# Shaping an antibody against the helical face of slr1513

An arginine, flanked by acidic residues on one side and a valine a helical turn away on the other, stood at the center of the site on slr1513, a membrane-associated protein from Synechocystis sp. The binder was an antibody Fv, numbered here sequentially along each chain. All structures and outcomes were computed, and none was measured.

Target sequence: AKPANKLVIVTEKILLKKIAKIIDESGAKGYTVMNTGGKGSRNVRSSGQPNTSDIEANIKFEILTETREMAEEIADRVAVKYFNDYAGIIYICSAEVLYGHTFCGPEGC

Starting Fv: VH: EVQLVQSGAEVKKPGSSVKVSCKASGGTFSKYGFSWVRQAPGQGLEWMGGISLILGTLNYAQKFQGRVTITADESTSTAYMELSSLRSEDTAVYYCARSRGLSSLDIDSWGQGTLVTVSS VL: NFMLTQPHSVSESPGKTVTISCTRSSGIRVLPTQYWYQQRPGSAPTTVIYRDDERSSGVPDRFSGSIDSSSNSASLTISGLKTEDEADYYCQSFRLIRFLVVFGGGTKLTVL

Predicted starting complex, target first:
Amino acid sequence: AKPANKLVIVTEKILLKKIAKIIDESGAKGYTVMNTGGKGSRNVRSSGQPNTSDIEANIKFEILTETREMAEEIADRVAVKYFNDYAGIIYICSAEVLYGHTFCGPEGC
Amino acid sequence: EVQLVQSGAEVKKPGSSVKVSCKASGGTFSKYGFSWVRQAPGQGLEWMGGISLILGTLNYAQKFQGRVTITADESTSTAYMELSSLRSEDTAVYYCARSRGLSSLDIDSWGQGTLVTVSS
Amino acid sequence: NFMLTQPHSVSESPGKTVTISCTRSSGIRVLPTQYWYQQRPGSAPTTVIYRDDERSSGVPDRFSGSIDSSSNSASLTISGLKTEDEADYYCQSFRLIRFLVVFGGGTKLTVL
């Protein structure tokens, strides 16, 4: 098994392409994105509408990184650029990769 | 219109302390952060630390940790920076800067600067 | 830990375009968000660009900011140069989680 950092970003759906660009430019080997719903803070959304608990109003990214520093740098850039104006949360989990040629390389996990 | 007005120039002896004030007007004080940045004669800008009033966070540059104290008084809309154990190399213009966002780092306004001269 | 490197000086004629570079010296490939400040002689700094490419209120659109992830750098571009653009320009970036704020050494722009 190969240790990894799992960076999780949950935020407004409108940011999908902008965050994907940051991840792509970071050199991270890939990510998973999914539509999500939930209950968040009472911050005003970017549309000027009150913050609401909508099914599928949010997106969730999961990014595996080899170093915690890379996960932190992606998180910093996303938060600094967007989280003053958009609702969101970012956290890091520990993970072990059991299979995954892209992440683990030719020597395997 | 937001204005940041700093206290006047000071001449200090080595080993003493200085406390510079920064009064903010024209805005809601508690919704912002405030940074302190200094500039030695002929030199560039150097971040000393900052306080975020909306997040309640306080951060100091490692170089100044232990010598700098940053505070704010919401009732007077005034931020403060105190630098202790002054040395001649602390001679600089000290700026306060107002910021938006999650930290004290998204600067949108600067004070006029306060010259602190440290000489024997 | 990283440093931001700027050229010490640049010069250009009125009406022309100048680009001031800001290069991160470390090997980390995720470019931190960039800010630009203008400081005229004898004056306090003013914010020109924040969050890579957003102009501060009142800044003319002939000022623009950009980043280049492949070269780990940022640029401030000033087109249609005017004599009042003569100033020192500082780039700035930070690592929020590490509470590390870094300014570039500054670039003196001369308009001749």
């Amino acid at each position: 098994a190969k240790p990894a950092n799992k960076l999780v970003i949950v935020t407004e759906k409108i940011l999908l392409k902008k965050i994907a660009k940051i991840i792509d430019e970071s050199g991270a080997k890939g990510y998973t994105v999914m539509n999500t719903g939930g209950k968040g803070s009472r911050n005003v959304r970017s549309s000027g509408q009150p913050n609401t608990s909508d099914i599928e109003a949010n997106i969730k990214f999961e990014i595996l990184t080899e170093t915690r520093e890379m996960a932190e740098e992606i998180a910093d850039r996303v938060a600094v650029k967007y989280f003053n104006d958009y609702a969101g949360i970012i956290y890091i989990c520990s993970a072990e990769v059991l299979y995954g040629h892209t992440f683990c390389g030719p020597e395997g996990c | 219109e937001v204005q940041l007005v700093q206290s006047g120039a000071e001449v200090k002896k080595p080993g003493s302390s200085v406390k510079v004030s920064c009064k903010a007007s024209g805005g809601t004080f508690s919704k912002y952060g405030f940074s302190w940045v200094r500039q030695a004669p002929g030199q560039g800008l150097e971040w000393m630390g900052g306080i975020s009033l909306i997040l309640g966070t306080l951060n100091y540059a490692q170089k100044f940790q232990g010598r700098v104290t940053i505070t704010a008084d919401e009732s007077t809309s005034t931020a403060y920076m105190e630098l202790s154990s002054l040395r001649s190399e602390d001679t600089a213009v000290y700026y306060c800067a107002r910021s938006r966002g999650l930290s004290s780092l998204d600067i949108d306004s600067w004070g006029q600067g306060t010259l602190v001269t440290v000489s024997s | 830990n990283f440093m931001l490197t700027q050229p010490h000086s640049v010069s250009e004629s009125p009406g022309k375009t100048v680009t001031i570079s800001c290069t991160r010296s470390s090997g980390i490939r995720v470019l931190p968000t960039q800010y630009w400040y203008q400081q005229r002689p004898g004056s306090a700094p003013t914010t020109v660009i924040y969050r890579d490419d957003e102009r501060s209120s009142g800044v003319p659109d002939r000022f623009s900011g950009s980043i280049d992830s492949s070269s780990n750098s940022a640029s401030l571009t000033i087109s249609g140069l005017k004599t009042e653009d003569e100033a020192d320009y500082y780039c700035q970036s930070f690592r929020l989680i590490r509470f590390l704020v870094v300014f570039g050494g500054g670039t003196k722009l001369t308009v001749l």

That arginine, target Arg77, formed a salt bridge with light-chain Asp52 and hydrogen bonds with light-chain Thr33 and the backbone of light-chain Leu31. Light-chain Arg24, Arg95 and Arg98 supplied positive charge opposite target Glu72 and Glu73. Each variant was built from, and compared with, the parent sequence, meaning the best design up to that point.

## The heavy-chain loops and CDR-L1

The first variant, heavy-chain L58T+I107F, altered a CDR-H2 leucine and a CDR-H3 isoleucine, neither in steady contact with the target. Predicted affinity stayed about level, and the parent sequence was kept. The new residues also lay clear of the target. Light-chain Arg95 lost its salt bridge to target Glu73, and light-chain Ile97 its backbone hydrogen bond to target Asp76, at no evident cost.

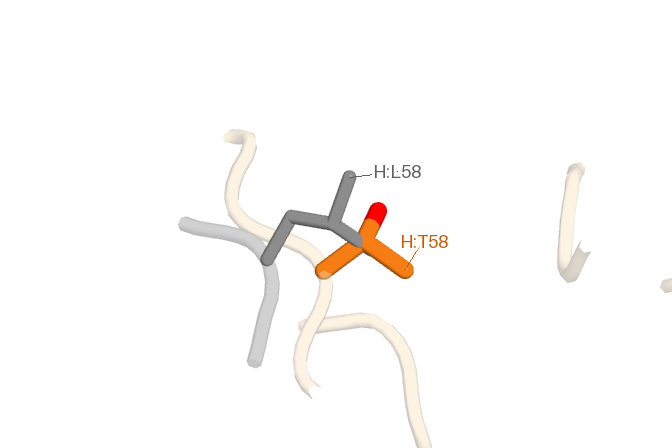
Heavy-chain L58T, with the old side chain in gray and the new in orange; target residues, blue in other close-ups, were too distant to draw. Throughout, dashed lines are the polar contacts of just the one model drawn; only those that persist from model to model count as bonds in the text.

Light-chain P32G+T33D replaced a proline that grazed target Arg77 and the threonine that bonded to it while resting against target Val80. Predicted affinity fell sharply, and no reliable complex emerged. Glycine may have loosened the loop, while aspartate lacked threonine's methyl group and may have put a charge against the valine.

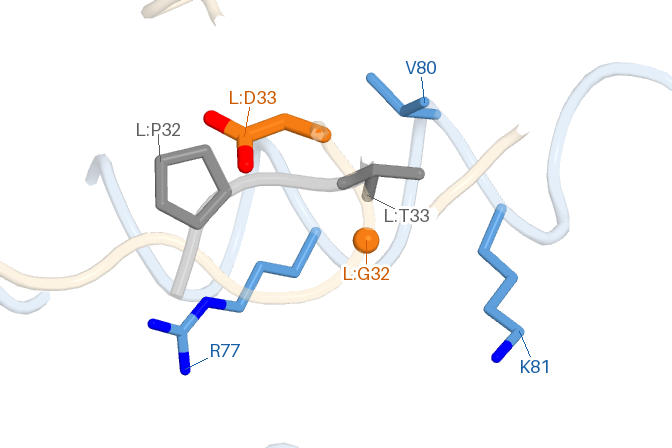
Light-chain P32G+T33D beside target Arg77, Val80 and Lys81.

Light-chain V30L+T33E changed the same threonine along with a valine that lay against target Ser26 and Glu73. This variant was expected to be a weaker binder, and its position on the target was uncertain. Leucine may have crowded the helices, or glutamate may have suited the valine surface poorly despite the positive charges nearby.

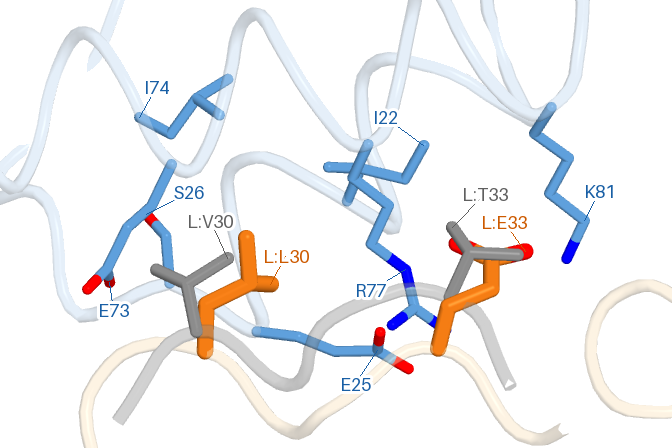
Light-chain V30L+T33E among target Ser26, Glu73, Ile74 and Arg77.

In heavy-chain G101T+L102Y, both original residues only brushed target Asn84, the leucine also skimming target Phe83. Predicted affinity hardly moved, so the starting design remained the parent sequence. Heavy-chain Thr101 settled against target Asn84, and light-chain Arg29 reached target Ser26 and Gly27, but the extra contacts brought no clear benefit.

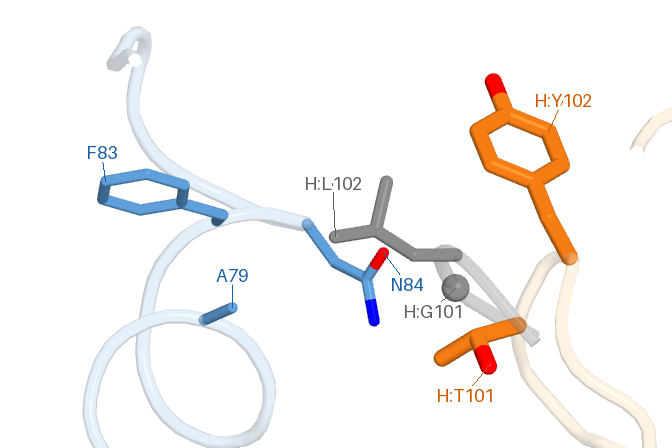
Heavy-chain G101T+L102Y near target Ala79, Phe83 and Asn84.

## CDR-L3 and the length of the helix

Heavy-chain S103V + light-chain I97W replaced a serine with no lasting target contact and an isoleucine that leaned on target Glu72 and Asp76, its backbone bonded to the latter. Predicted affinity rose, and both substitutions entered the parent sequence.

The tryptophan kept the backbone bond and the Glu72 contact while extending to target Ala75 and Ile92. The valine met target Phe83, and its backbone bonded to target Asn84, as did that of heavy-chain Arg100. Burying nonpolar surface at both ends of the site probably helped, although the two contributions could not be separated.

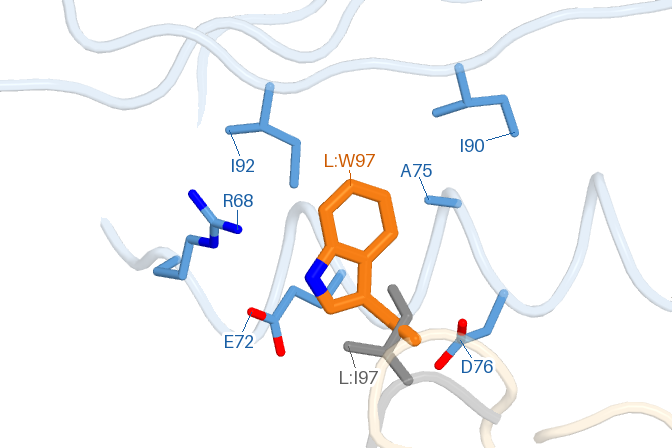
Light-chain I97W with target Glu72, Ala75, Asp76, Ile90 and Ile92.

Heavy-chain L102N + light-chain Y35L changed a leucine whose backbone now bonded to target Asn84 and a tyrosine that touched target Val80. Predicted affinity was essentially unchanged, and neither substitution was retained. The asparagine only grazed Asn84, the new leucine made no steady contact, and several heavy-chain hydrogen bonds to Asn84 disappeared. New CDR-L1 contacts with target Glu25, Ser26 and Glu73 may have compensated.

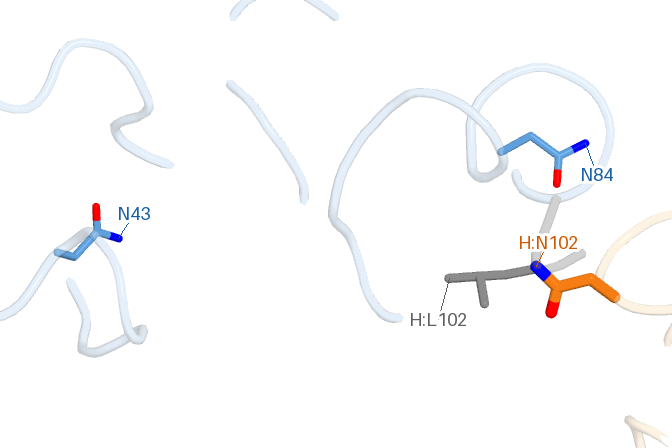
Heavy-chain L102N near target Asn43 and Asn84.

Light-chain V30D+F94I altered a valine by then nestled among target Ser26, Glu73, Ile74 and Arg77, and a phenylalanine lying on target Val80. A much weaker binder was predicted, with no dependable binding geometry. Aspartate would have been costly to bury beside Glu73, and isoleucine may have covered Val80 less well than the aromatic ring.

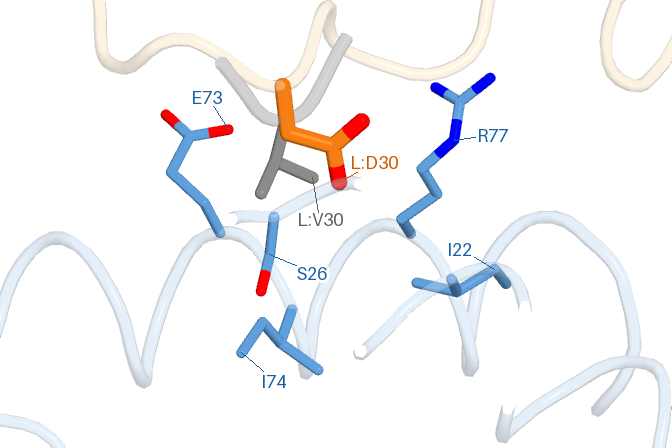
Light-chain V30D among target Ser26, Glu73, Ile74 and Arg77.

Heavy-chain G101L + light-chain D52E replaced a glycine at the fringe of target Asn84 and the aspartate that formed salt bridges with target Arg77 and Lys81. Predicted affinity dropped steeply, and the Fv could not be placed with confidence. Glutamate preserved the charge, so its extra length may have spoiled the pairing. Alternatively, CDR-H3 may have had no room for leucine.

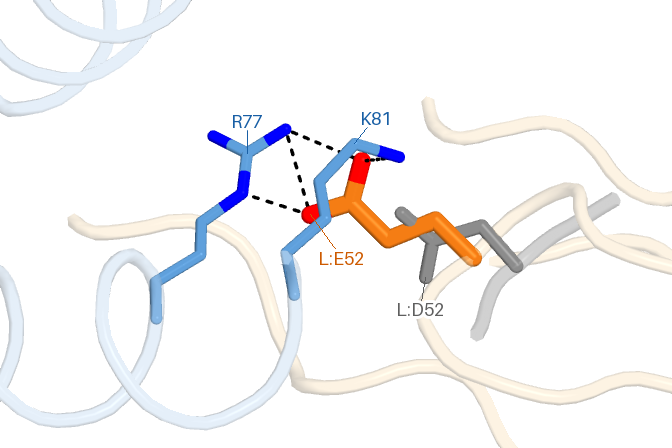
Light-chain D52E opposite target Arg77 and Lys81.

## The helix end around target Val80 and Asn84

Heavy-chain R100Q+L102Y exchanged residues that each bonded to target Asn84 through the backbone. The variant was expected to be a stronger binder and became the parent sequence. The tyrosine kept its backbone bond, but the glutamine had no steady contact. Heavy-chain Asp106 also lost its bond to target Asn84, and light-chain Arg51 its salt bridge to target Asp85. These contacts did not explain the gain, and L102Y had brought none when paired earlier with G101T.

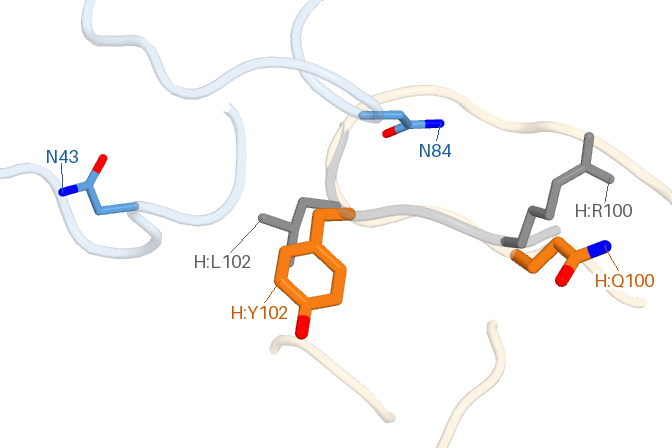
Heavy-chain R100Q+L102Y near target Asn43 and Asn84.

Heavy-chain L55F + light-chain T33G changed a leucine away from the interface and the threonine resting on target Val80. Predicted affinity probably fell. The phenylalanine found no partner, and the glycine scarcely reached target Arg77 or Val80. Among other shifts, heavy-chain Ser104 gained contact with Val80, while light-chain Val30 left target Glu73. Loss of the threonine's packing was a plausible cause.

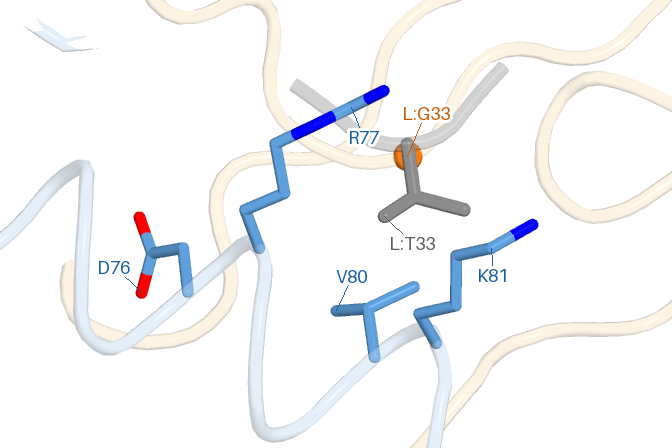
Light-chain T33G beside target Asp76, Arg77, Val80 and Lys81.

Heavy-chain G101L + light-chain T33D revisited the glycine near target Asn84 and the threonine on target Val80. The result was a large fall in predicted affinity, without a trustworthy model of the complex. Each substitution had already appeared in a variant that fared as badly, which cast suspicion on both but isolated neither.

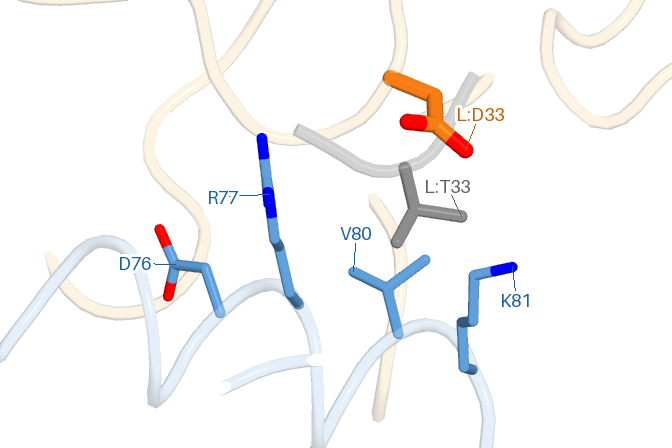
Light-chain T33D facing target Asp76, Arg77, Val80 and Lys81.

Heavy-chain Q100K+D106S replaced a glutamine with no stable contact and an aspartate just within reach of target Asn84. Predicted affinity fell. The lysine only skimmed Asn84, and the serine held no contact. Heavy-chain Tyr102 gained packing against target Arg42 and Asn84, but heavy-chain Ser104 lost its bond to Asn84 and light-chain Asp53 its salt bridge to target Lys81. The added net positive charge may have unsettled this polar network.

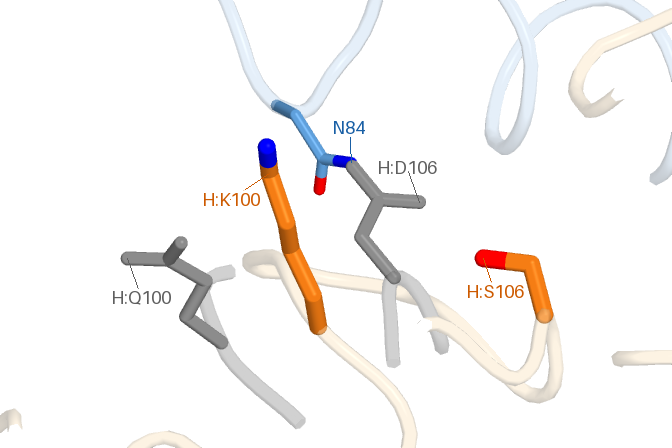
Heavy-chain Q100K+D106S near target Asn84.

## Supporting residues and the edge between helix and strand

Heavy-chain I107F + light-chain Q34I changed two residues that had no consistent contact with the target. Predicted affinity rose, and the pair was carried forward. Neither new side chain engaged the target, yet light-chain Trp97 gained contact with target Ile90, and light-chain Leu96 packed against target Asp76. Some hydrogen bonds to target Asn84 were lost, as was the salt bridge from light-chain Asp52 to target Lys81.

The substitutions may have repositioned the loops by repacking the Fv itself. I107F had made little difference alongside L58T, which hinted at a role for Q34I, though the parent sequence had changed since then.

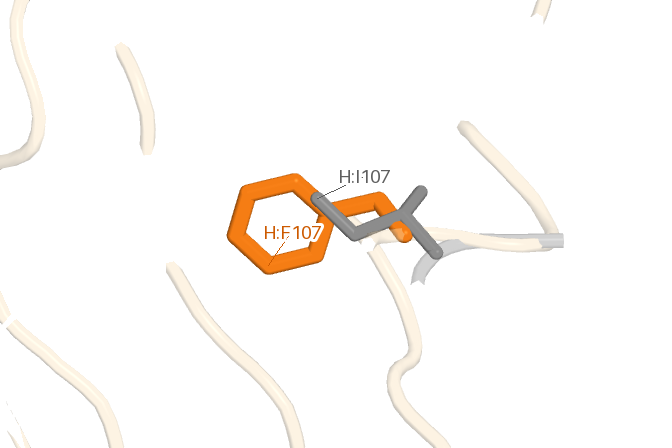
Heavy-chain I107F, with the old binder laid onto the new pose and no target residue near enough to draw.

Light-chain I34A+W97F altered that new isoleucine and the tryptophan, which spanned target Glu72, Ala75, Ile90, Tyr91 and Ile92. The variant was expected to be a far weaker binder. The alanine stayed off the target, and the phenylalanine kept only the Glu72 contact and the backbone bond to target Asp76. Heavy-chain Val103 also parted from target Phe83. The smaller ring apparently could not reach the strand, though lost support from light-chain Ile34 may have contributed.

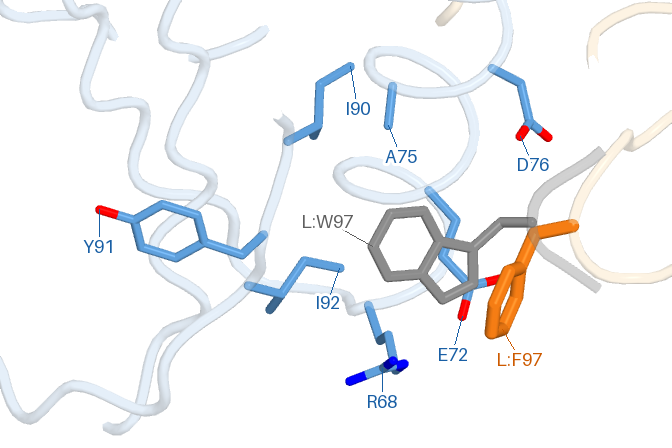
Light-chain W97F with target Glu72, Ala75, Ile90, Tyr91 and Ile92.

Light-chain I28F+R51Q replaced an isoleucine lying on target Glu73 and an arginine in marginal contact with target Val80 and Lys81. Predicted affinity declined. The phenylalanine touched target Glu69 as well as Glu73, and the glutamine brushed Val80. The CDR-L1 backbone gained bonds to Glu73, but light-chain Arg24 lost its salt bridge there, possibly a poor trade on this acidic surface.

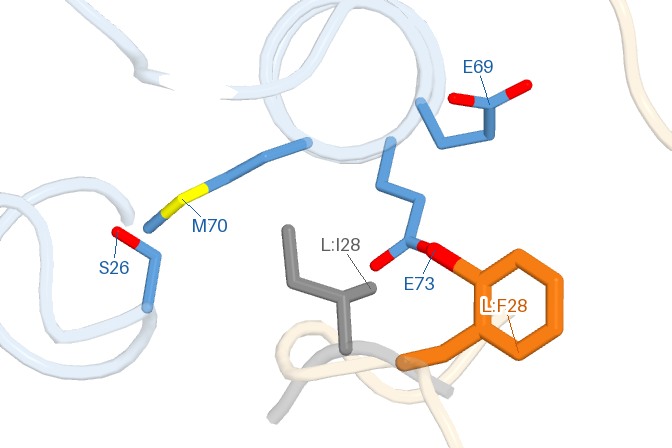
Light-chain I28F near target Ser26, Glu69, Met70 and Glu73.

Heavy-chain Q100L + light-chain W97Y changed a glutamine that now hydrogen-bonded to target Asn84 and the tryptophan bridging helix and strand. A weaker binder was predicted. The leucine made no steady contact. The tyrosine bonded to target Arg68 and still held target Glu72 and Asp76, but lost Ala75 and the strand, as phenylalanine had. Its new polar contact probably could not repay these losses.

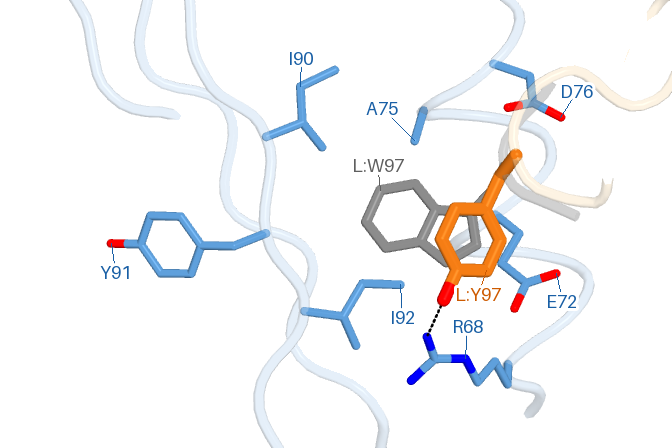
Light-chain W97Y with target Arg68, Glu72, Asp76 and Ile92.

## The interface as a whole

The best design carried heavy-chain R100Q+L102Y+S103V+I107F and light-chain Q34I+I97W. It was expected to be a far stronger binder than the starting Fv, and its interface was modelled with moderate confidence.

Final Fv: VH: EVQLVQSGAEVKKPGSSVKVSCKASGGTFSKYGFSWVRQAPGQGLEWMGGISLILGTLNYAQKFQGRVTITADESTSTAYMELSSLRSEDTAVYYCARSQGYVSLDFDSWGQGTLVTVSS VL: NFMLTQPHSVSESPGKTVTISCTRSSGIRVLPTIYWYQQRPGSAPTTVIYRDDERSSGVPDRFSGSIDSSSNSASLTISGLKTEDEADYYCQSFRLWRFLVVFGGGTKLTVL

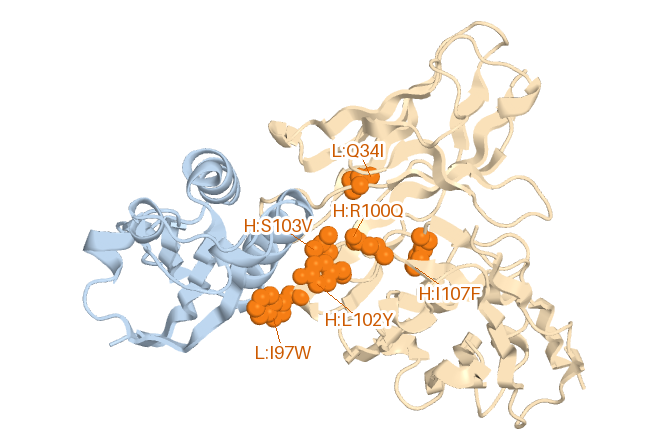
The final complex, with the target in pale blue, the binder in pale orange and the side chains that differ from the start as orange spheres.

The predictions favored nonpolar contacts at both ends of the site: light-chain Trp97 reaching past target Ala75 to the strand from Ile90 to Ile92, and heavy-chain Val103 on target Phe83. Between them, they favored light-chain Asp52 and Thr33 bonding to target Arg77, compact light-chain Val30 between target Ser26 and Ile74, and light-chain Thr33 and Phe94 covering target Val80. Light-chain arginines matched target Glu72 and Glu73, the CDR-L3 backbone held target Asp76, and neutral, polar heavy-chain Gln100 met target Asn84. Hydrophobic light-chain Ile34 and heavy-chain Phe107 were favored as a pair away from the contact surface.

On the light chain, the predictions argued against acidic residues at positions 30 and 33, a longer acid at 52 and smaller rings at 97. On the heavy chain, they argued against leucine at 101 and added positive charge in CDR-H3. Because every substitution came with a partner, these preferences remained inferences, best supported where they recurred, as at light-chain positions 33 and 97.